Researcher: A valine on a strand of the target, a thioredoxin-like fold domain-containing protein from the Terrabacteria group, pairs backbone to backbone with the CDR3 loop of a nanobody.

The target sequence is: MTETAAPVFALLTQDDCPQCTRLKRMLEQPLRGRFTDQIQVVHRQEHPGAFSELTAQHGIRSTPALLHLASGRLLTETGSLGEVSAFLNSAVSAS

The starting binder is: EVQLVESGGGLVQPGRSLTLSCAASGFPIRYNEMGWYRQAPGKQRELVAAIDGSIIRYADSVKGRFTISRDNAKNSIYLQMNSLRPEDTALYYCARNWLGLTGRTIKVWGQGTQVTVSS

This is the structural model for those sequences.
Amino acid sequence: MTETAAPVFALLTQDDCPQCTRLKRMLEQPLRGRFTDQIQVVHRQEHPGAFSELTAQHGIRSTPALLHLASGRLLTETGSLGEVSAFLNSAVSAS
Amino acid sequence: EVQLVESGGGLVQPGRSLTLSCAASGFPIRYNEMGWYRQAPGKQRELVAAIDGSIIRYADSVKGRFTISRDNAKNSIYLQMNSLRPEDTALYYCARNWLGLTGRTIKVWGQGTQVTVSS
């Protein structure tokens, strides 16, 4: 594994979150893992400090949430493959 | 690119103090668990201290003697090491811990800075 790749996105998750599970499956299967190396997960129970800082800084009030780290662009309506795909592709190109 | 660059190591006598620094680039440390680890010859790398927001953890062997701190503006973490002992002799690494989509924790390491505590 190369140590040098920087994440482009954060995915905020928490326990007991069916929509988080659904989004993770969407990222793995229909999106074929294309963004896996670019996404850092921030899980409330695993890293409560980082979770709290990100949610406060970016006004995030629900999980799952996808955040483009450089710009602060946020996607909270993650039920649509098309919207998730557009968000990830658009943010990567803009960077 | 993510980079972590440690500095501040050296040779010191027992009972003295050192401050280690780790400058991070390519990601904001504010949103990440950061840590100091050390590896003595012939031993496995072990956690010394970790910081996640305001939550701080220390290894039992350094509690009360070492202090981790964070400066978000300089994107850096520090390790203040007081009352150094020969047993603290090790290569000290800065690390960023992050969680991949599969639930695996992934560590990004710096190059290390040597601390030698000897008479």

What surrounds that pairing?

Modeller: All structures and outcomes here are model predictions rather than experimental results. Binder Leu99 pairs with that valine, target Val41, and binder Leu101 rests on a mostly hydrophobic patch beside it. CDR1 reaches target Gln40 and the helix carrying Glu53, while CDR2 meets the start of that helix.

Researcher: Binder Glu33, in CDR1, lies against target His47. Is Glu33Gln predicted to enhance binding?

Modeller: No, it reduces predicted binding, so the starting design remains the parent, the best design so far. Glutamine still touches the histidine. Binder Trp98 gains contact with target Pro7, but binder Arg96 loses its hydrogen bond to target Gln40. Since the shape hardly changes, the negative charge probably matters.

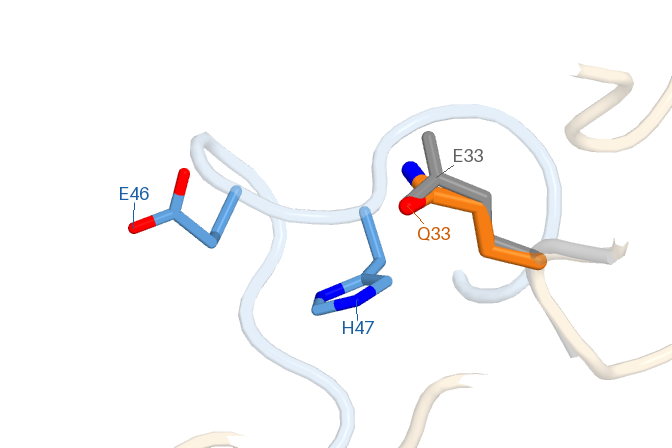
Glu33Gln near target Glu46 and His47, with the old side chain gray, the new one orange and target residues blue. The close-ups each come from a single predicted structure, whose polar contacts are dashed; the discussion ignores those that don't recur across predictions.

Researcher: Binder Gly53, in CDR2, grazes target Gly49 and Glu53. Is modelled binding preserved, improved or reduced following Gly53Ala?

Modeller: Reduced. Alanine settles against target Gly49, and again binder Trp98 gains target Pro7 while binder Arg96 loses its bond to target Gln40. So near the helix, even a methyl group may shift the loop.

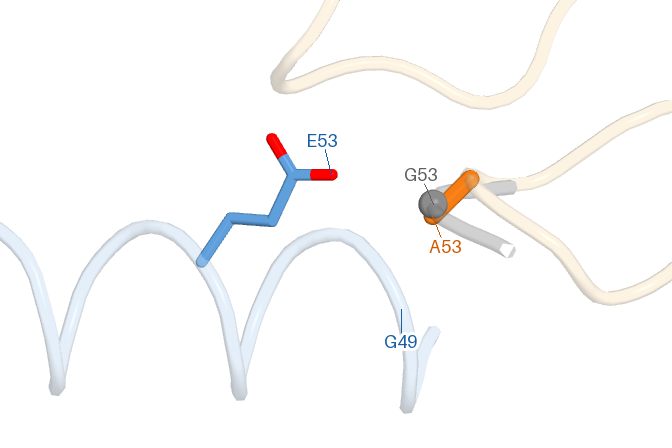
Gly53Ala beside target Gly49 and Glu53.

Researcher: Binder Leu101 nestles among target Leu27, Thr36, Ile39 and Val41. Is Leu101His worth making?

Modeller: Probably not; binding is predicted to fall sharply. The variant cannot be placed reliably, so its contacts are unknown. A polar ring is likely a poor substitute for leucine among these largely nonpolar side chains.

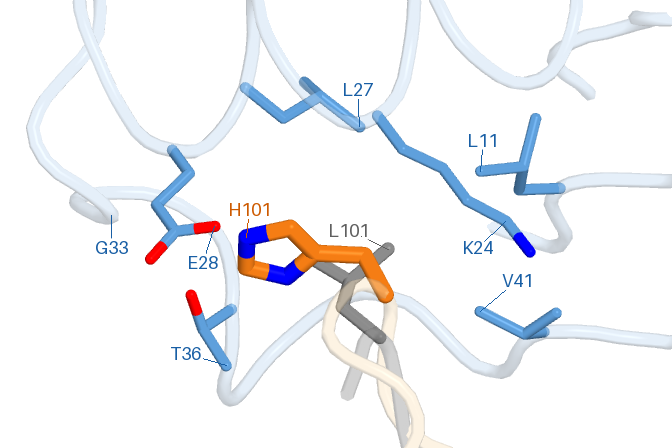
Leu101His among target residues including Leu27, Thr36 and Val41.

Researcher: Next door, binder Gly100 only brushes target Val41. Does Gly100Tyr make the modelled nanobody bind better?

Modeller: No, it is predicted to bind worse, and its position on the target becomes uncertain. The bulky ring may be hard to fit between the two leucines that contact the target.

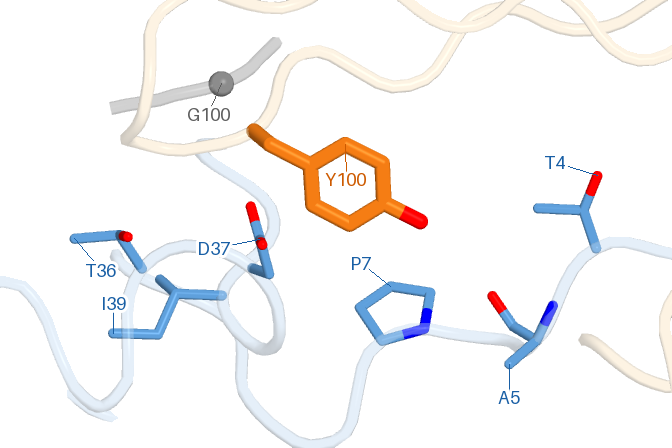
Gly100Tyr near target residues including Pro7, Thr36 and Ile39.

Researcher: Take the same glycine, with its faint contact to target Val41. True or false: Gly100Glu would boost predicted affinity.

Modeller: True, predicted affinity goes up, and this variant becomes the parent. Glutamate also only skims the valine, so contacts don't explain the gain. The position evidently does not require glycine.

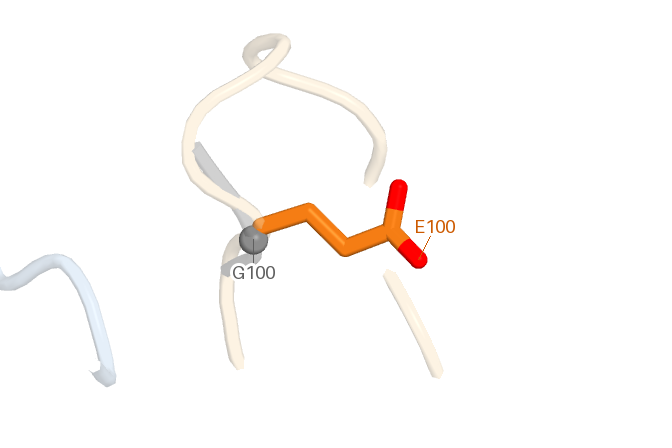
Gly100Glu, with no target residue close enough to draw.

Researcher: Binder Arg30 forms a salt bridge with target Glu53, and binder Tyr31 leans on target Glu53 and Leu54. Does Arg30Lys/Tyr31His hurt computed binding?

Modeller: Yes, badly, and no dependable pose emerges. Lysine keeps the charge with a shorter reach, while histidine offers the helix a smaller, more polar ring. Either could be responsible; this trial cannot separate them.

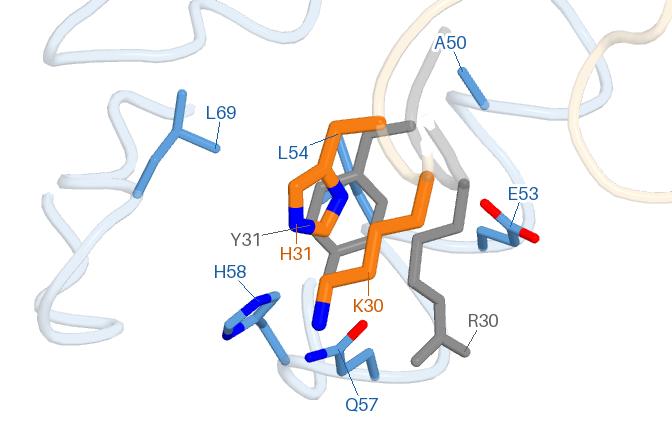
Arg30Lys/Tyr31His near target Glu53, Leu54, Gln57 and His58.

Researcher: Binder Asp52 touches target His47 and Gly49 and hydrogen-bonds to the backbone of target Gly49 and Ala50. Binder Trp98 covers target Gln40. Does Asp52Tyr/Trp98Met enhance predicted binding?

Modeller: No, it greatly reduces it, leaving the arrangement unresolved. Aspartate suits a helix's first turn, where backbone NH groups lack partners, and tyrosine probably cannot take that role. Losing the tryptophan's broad ring may also contribute.

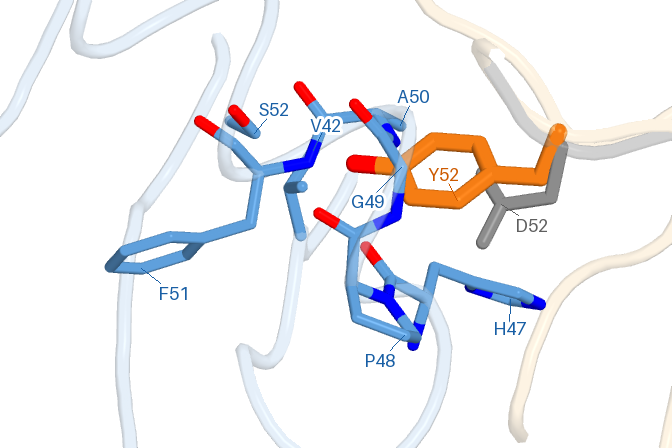
Asp52Tyr laid onto the parent's pose, near target His47, Pro48, Gly49 and Ala50.

Researcher: Binder Asn97, in CDR3, scarcely reaches target His47. Is predicted binding preserved, improved or reduced following Asn97Arg?

Modeller: Preserved, and the parent keeps asparagine. Arginine adds a salt bridge to target Glu46 and a hydrogen bond to target His47. The cost of ordering a long side chain and stripping away its water may cancel their benefit.

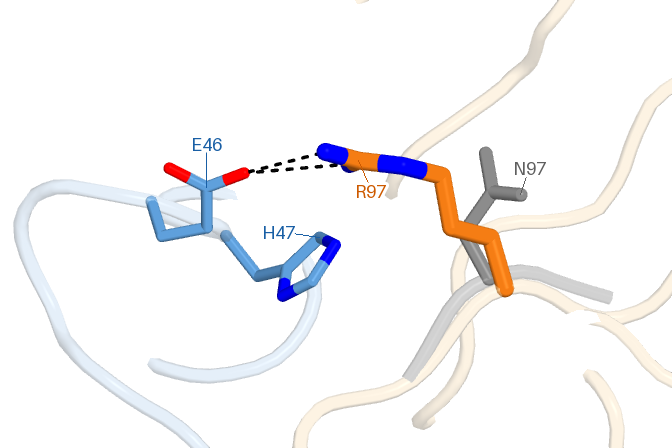
Asn97Arg beside target Glu46 and His47.

Researcher: Binder Asn32, in CDR1, hydrogen-bonds to target Gln40. Is Asn32Ser worth it?

Modeller: Probably not; binding is predicted to fall. Serine keeps a bond to that glutamine, but binder Tyr31 loses contact with target Glu53. Asparagine may help hold its neighbour in place.

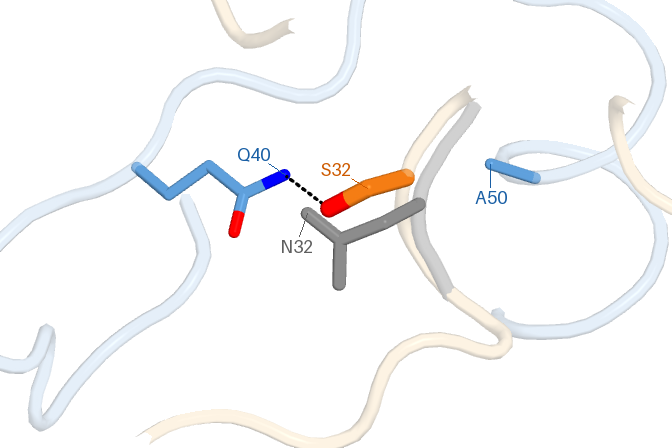
Asn32Ser with target Gln40 and Ala50.

Researcher: Binder Ile55, in CDR2, rests on target Pro48. Does Ile55Met give better modelled binding?

Modeller: No, it stays about the same, and the swap is not kept. Methionine meets the same proline, which suggests that either nonpolar shape can cover this spot.

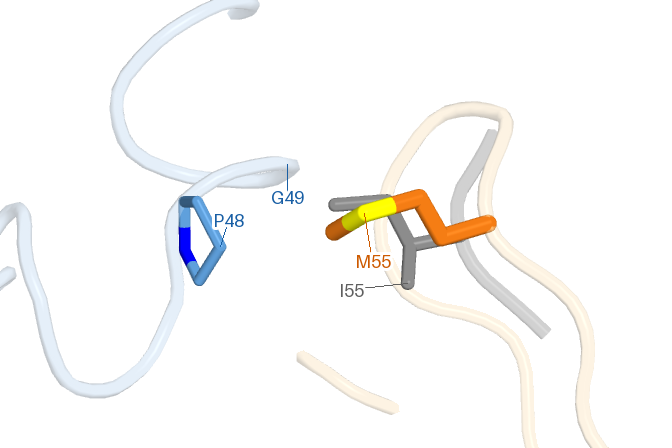
Ile55Met beside target Pro48 and Gly49.

Researcher: Back to binder Tyr31, against target Glu53 and Leu54. True or false: Tyr31Arg would boost predicted affinity.

Modeller: False; predicted affinity drops steeply, with no trustworthy placement. Arginine might in principle pair with the glutamate, but the tyrosine ring probably covers the leucine better. That also fits the earlier loss involving histidine here.

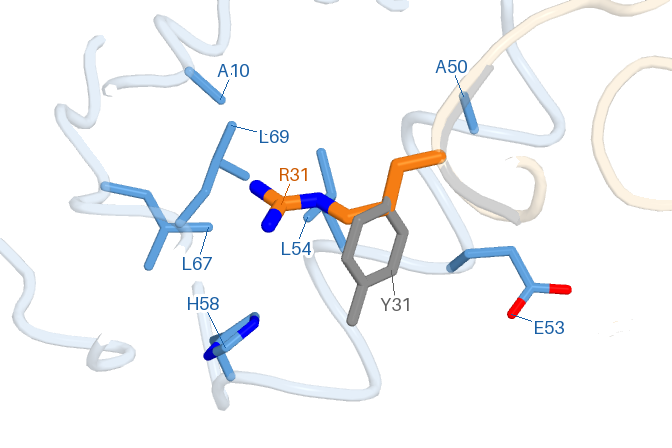
Tyr31Arg laid onto the parent's pose, near target Glu53, Leu54, His58 and Leu69.

Researcher: Binder Lys107, in CDR3, has no consistent contact with the target. Does Lys107Phe hurt computed binding?

Modeller: No, it is predicted to help, and it joins Gly100Glu in the parent. Phenylalanine makes no lasting contact either. Elsewhere, binder Asn97 gains a hydrogen bond to target His47 and binder Trp98 reaches target Pro7, while binder Val2 loses its backbone bond to target Thr4. The effect is probably indirect, through the shape of CDR3.

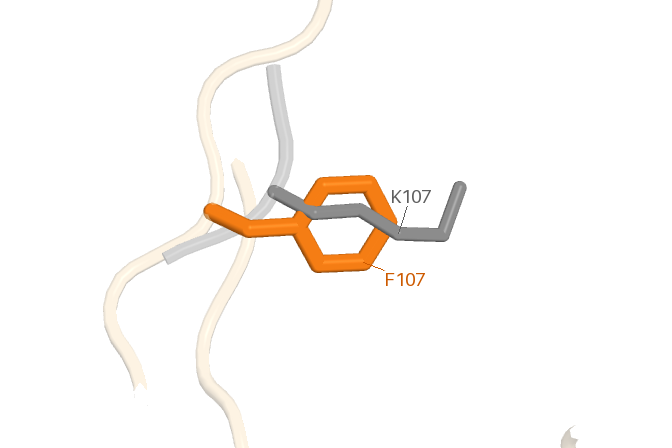
Lys107Phe, with no target residue near enough to show.

Researcher: Besides its backbone pairing, binder Leu99 presses against target Val41 and Glu46. Does Leu99Tyr enhance predicted binding?

Modeller: No, it reduces it severely. Tyrosine keeps those contacts and adds target His43. At target Thr4, binder Val2 regains its backbone bond while binder Val108 loses contact. Those changes hardly explain so large a loss, though the bigger ring may strain the loop.

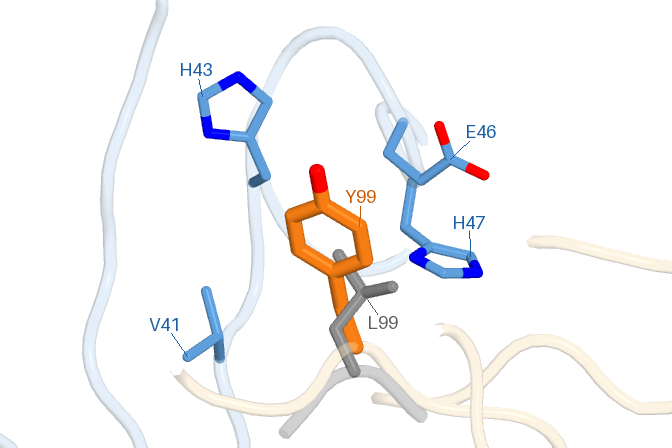
Leu99Tyr among target Val41, His43, Glu46 and His47.

Researcher: In this parent, binder Arg30 only skirts target Ala50, Glu53 and Gln57, while binder Asp52 still bonds to the start of the helix. Is modelled binding preserved, improved or reduced following Arg30Val/Asp52Ser?

Modeller: Greatly reduced. Valine contacts target Glu53, but serine only grazes target Gly49 and Ala50, and binder Glu33 leaves target His47. The missing hydrogen bonds to the helix are a plausible cause, although the valine could share the blame.

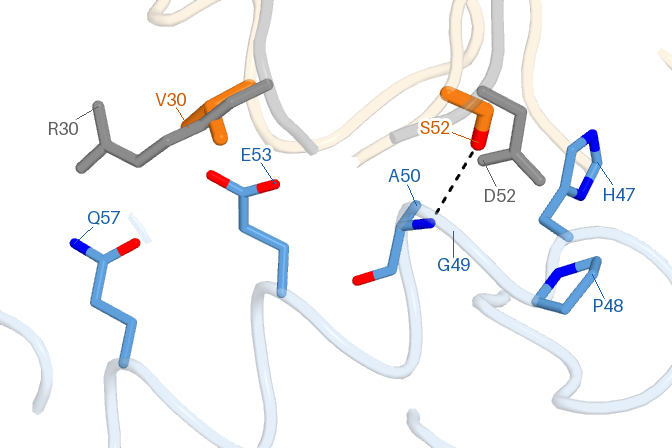
Arg30Val/Asp52Ser near target His47, Gly49, Ala50 and Glu53.

Researcher: With binder Asp52 bonded to target Gly49 and Ala50, and binder Ile55 on target Pro48, is Asp52Ile/Ile55Asn worth making?

Modeller: Probably not; binding is predicted to fall a long way, and the pose is uncertain. Isoleucine's side chain cannot accept hydrogen bonds, and asparagine is a polar partner for a proline ring. Either mismatch may matter.

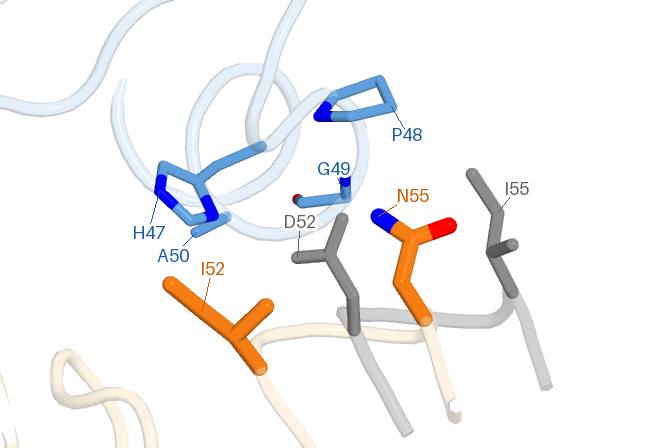
Asp52Ile/Ile55Asn beside target His47, Pro48, Gly49 and Ala50.

Researcher: Binder Leu99 contacts target Val41 and Glu46, and binder Val108, late in CDR3, touches target Thr4. Does Leu99Pro/Val108Tyr improve computed binding?

Modeller: No, it is predicted to bind far worse. Proline keeps a backbone bond to target Val41 but loses the leucine's packing, while tyrosine still touches target Thr4. Binder Asn32 and Asn97 lose their bonds to target Gln40 and His47, though binder Arg30 gains contact with target Glu53 and binder Tyr31 a backbone bond to target Gln40. Proline may distort the pairing, but neither swap is tested alone.

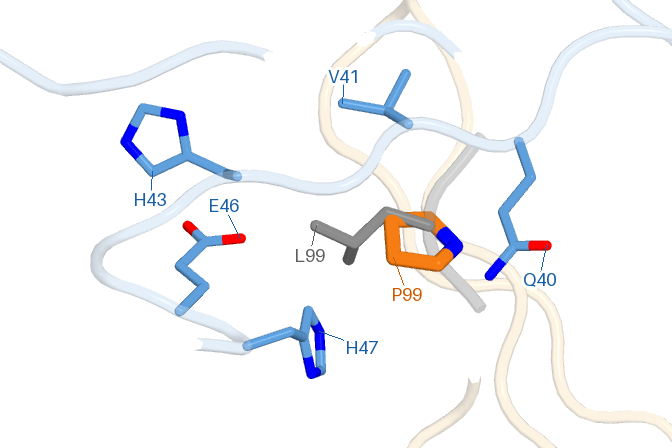
Leu99Pro near target Gln40, Val41, His43, Glu46 and His47.

Researcher: Binder Leu101 still sits among target Leu27, Thr36, Ile39 and Val41. True or false: Leu101Asn would boost predicted affinity.

Modeller: False; predicted affinity goes down sharply. Asparagine touches target Leu27 and hydrogen-bonds to Thr36, but gives up Ile39 and Val41. Binder Tyr31 gains a backbone bond to target Gln40. Together with the histidine result, this suggests that polar groups cannot replace hydrophobic packing on this patch.

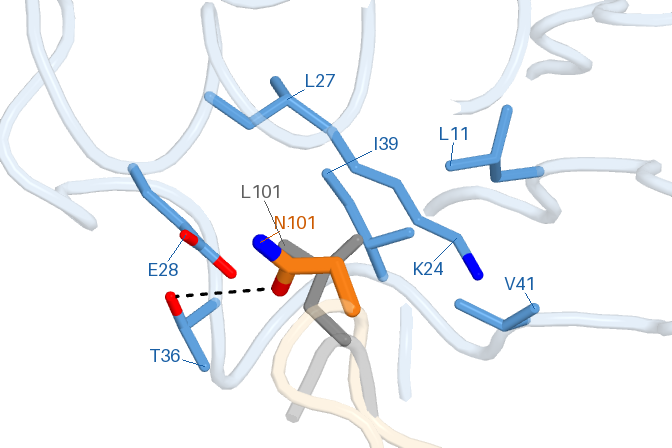
Leu101Asn among target Leu27, Thr36, Ile39 and Val41.

Researcher: Neither binder Ile29, in CDR1, nor binder Ile106, in CDR3, stays in contact with the target in this parent. Does Ile29Ala/Ile106Val hurt modelled binding?

Modeller: No, the pair is predicted to help, and both swaps are kept. Neither new residue holds a contact, but binder Phe27 now meets target Ala6 and Leu69, and binder Arg30 lies against target Glu53. Smaller side chains may let the loops settle closer, though neither swap can be credited alone.

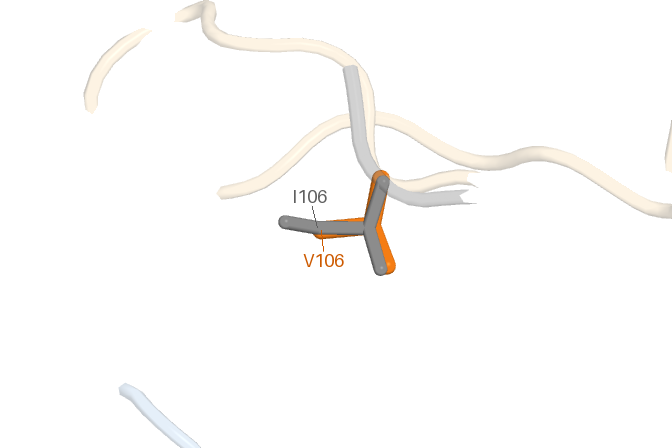
Ile106Val, with no target residue within drawing range.

Researcher: Which design comes out best overall?

Modeller: The one carrying Ile29Ala/Gly100Glu/Ile106Val/Lys107Phe. It is predicted to bind far better than the start, and its interface is modelled with confidence.

Its sequence is: EVQLVESGGGLVQPGRSLTLSCAASGFPARYNEMGWYRQAPGKQRELVAAIDGSIIRYADSVKGRFTISRDNAKNSIYLQMNSLRPEDTALYYCARNWLELTGRTVFVWGQGTQVTVSS

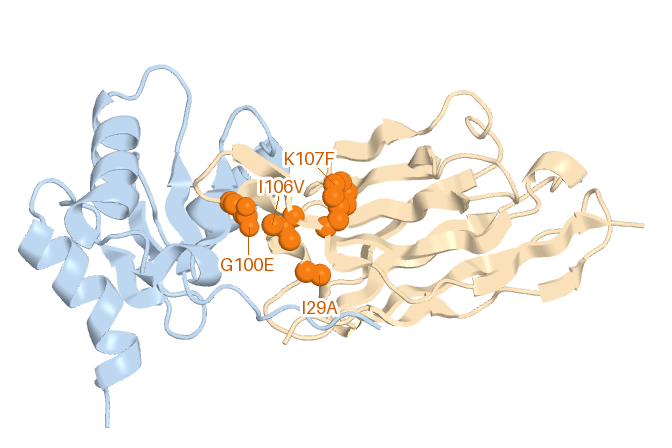
The whole final complex, with the target pale blue, the binder pale orange and side chains that differ from the start as orange spheres.

Researcher: So what does this target want from a binder?

Modeller: The predictions favor leucines at binder positions 99 and 101, one pairing with target Val41 and the other covering the hydrophobic patch. They favor binder Tyr31 against the target helix, binder Asn32 at target Gln40, an acidic binder Glu33 by target His47, and glycine at binder position 53. Binder Asp52 appears well suited to the helix's first turn, although it is only ever swapped alongside another residue. Binder position 55 accepts isoleucine or methionine.

They argue against polar residues at binder position 101, tyrosine at 99 or 100, and arginine at 31, and added contacts alone do not ensure a gain. The predicted improvements come from keeping the main contacts and adjusting nearby loop residues that hardly touch the target.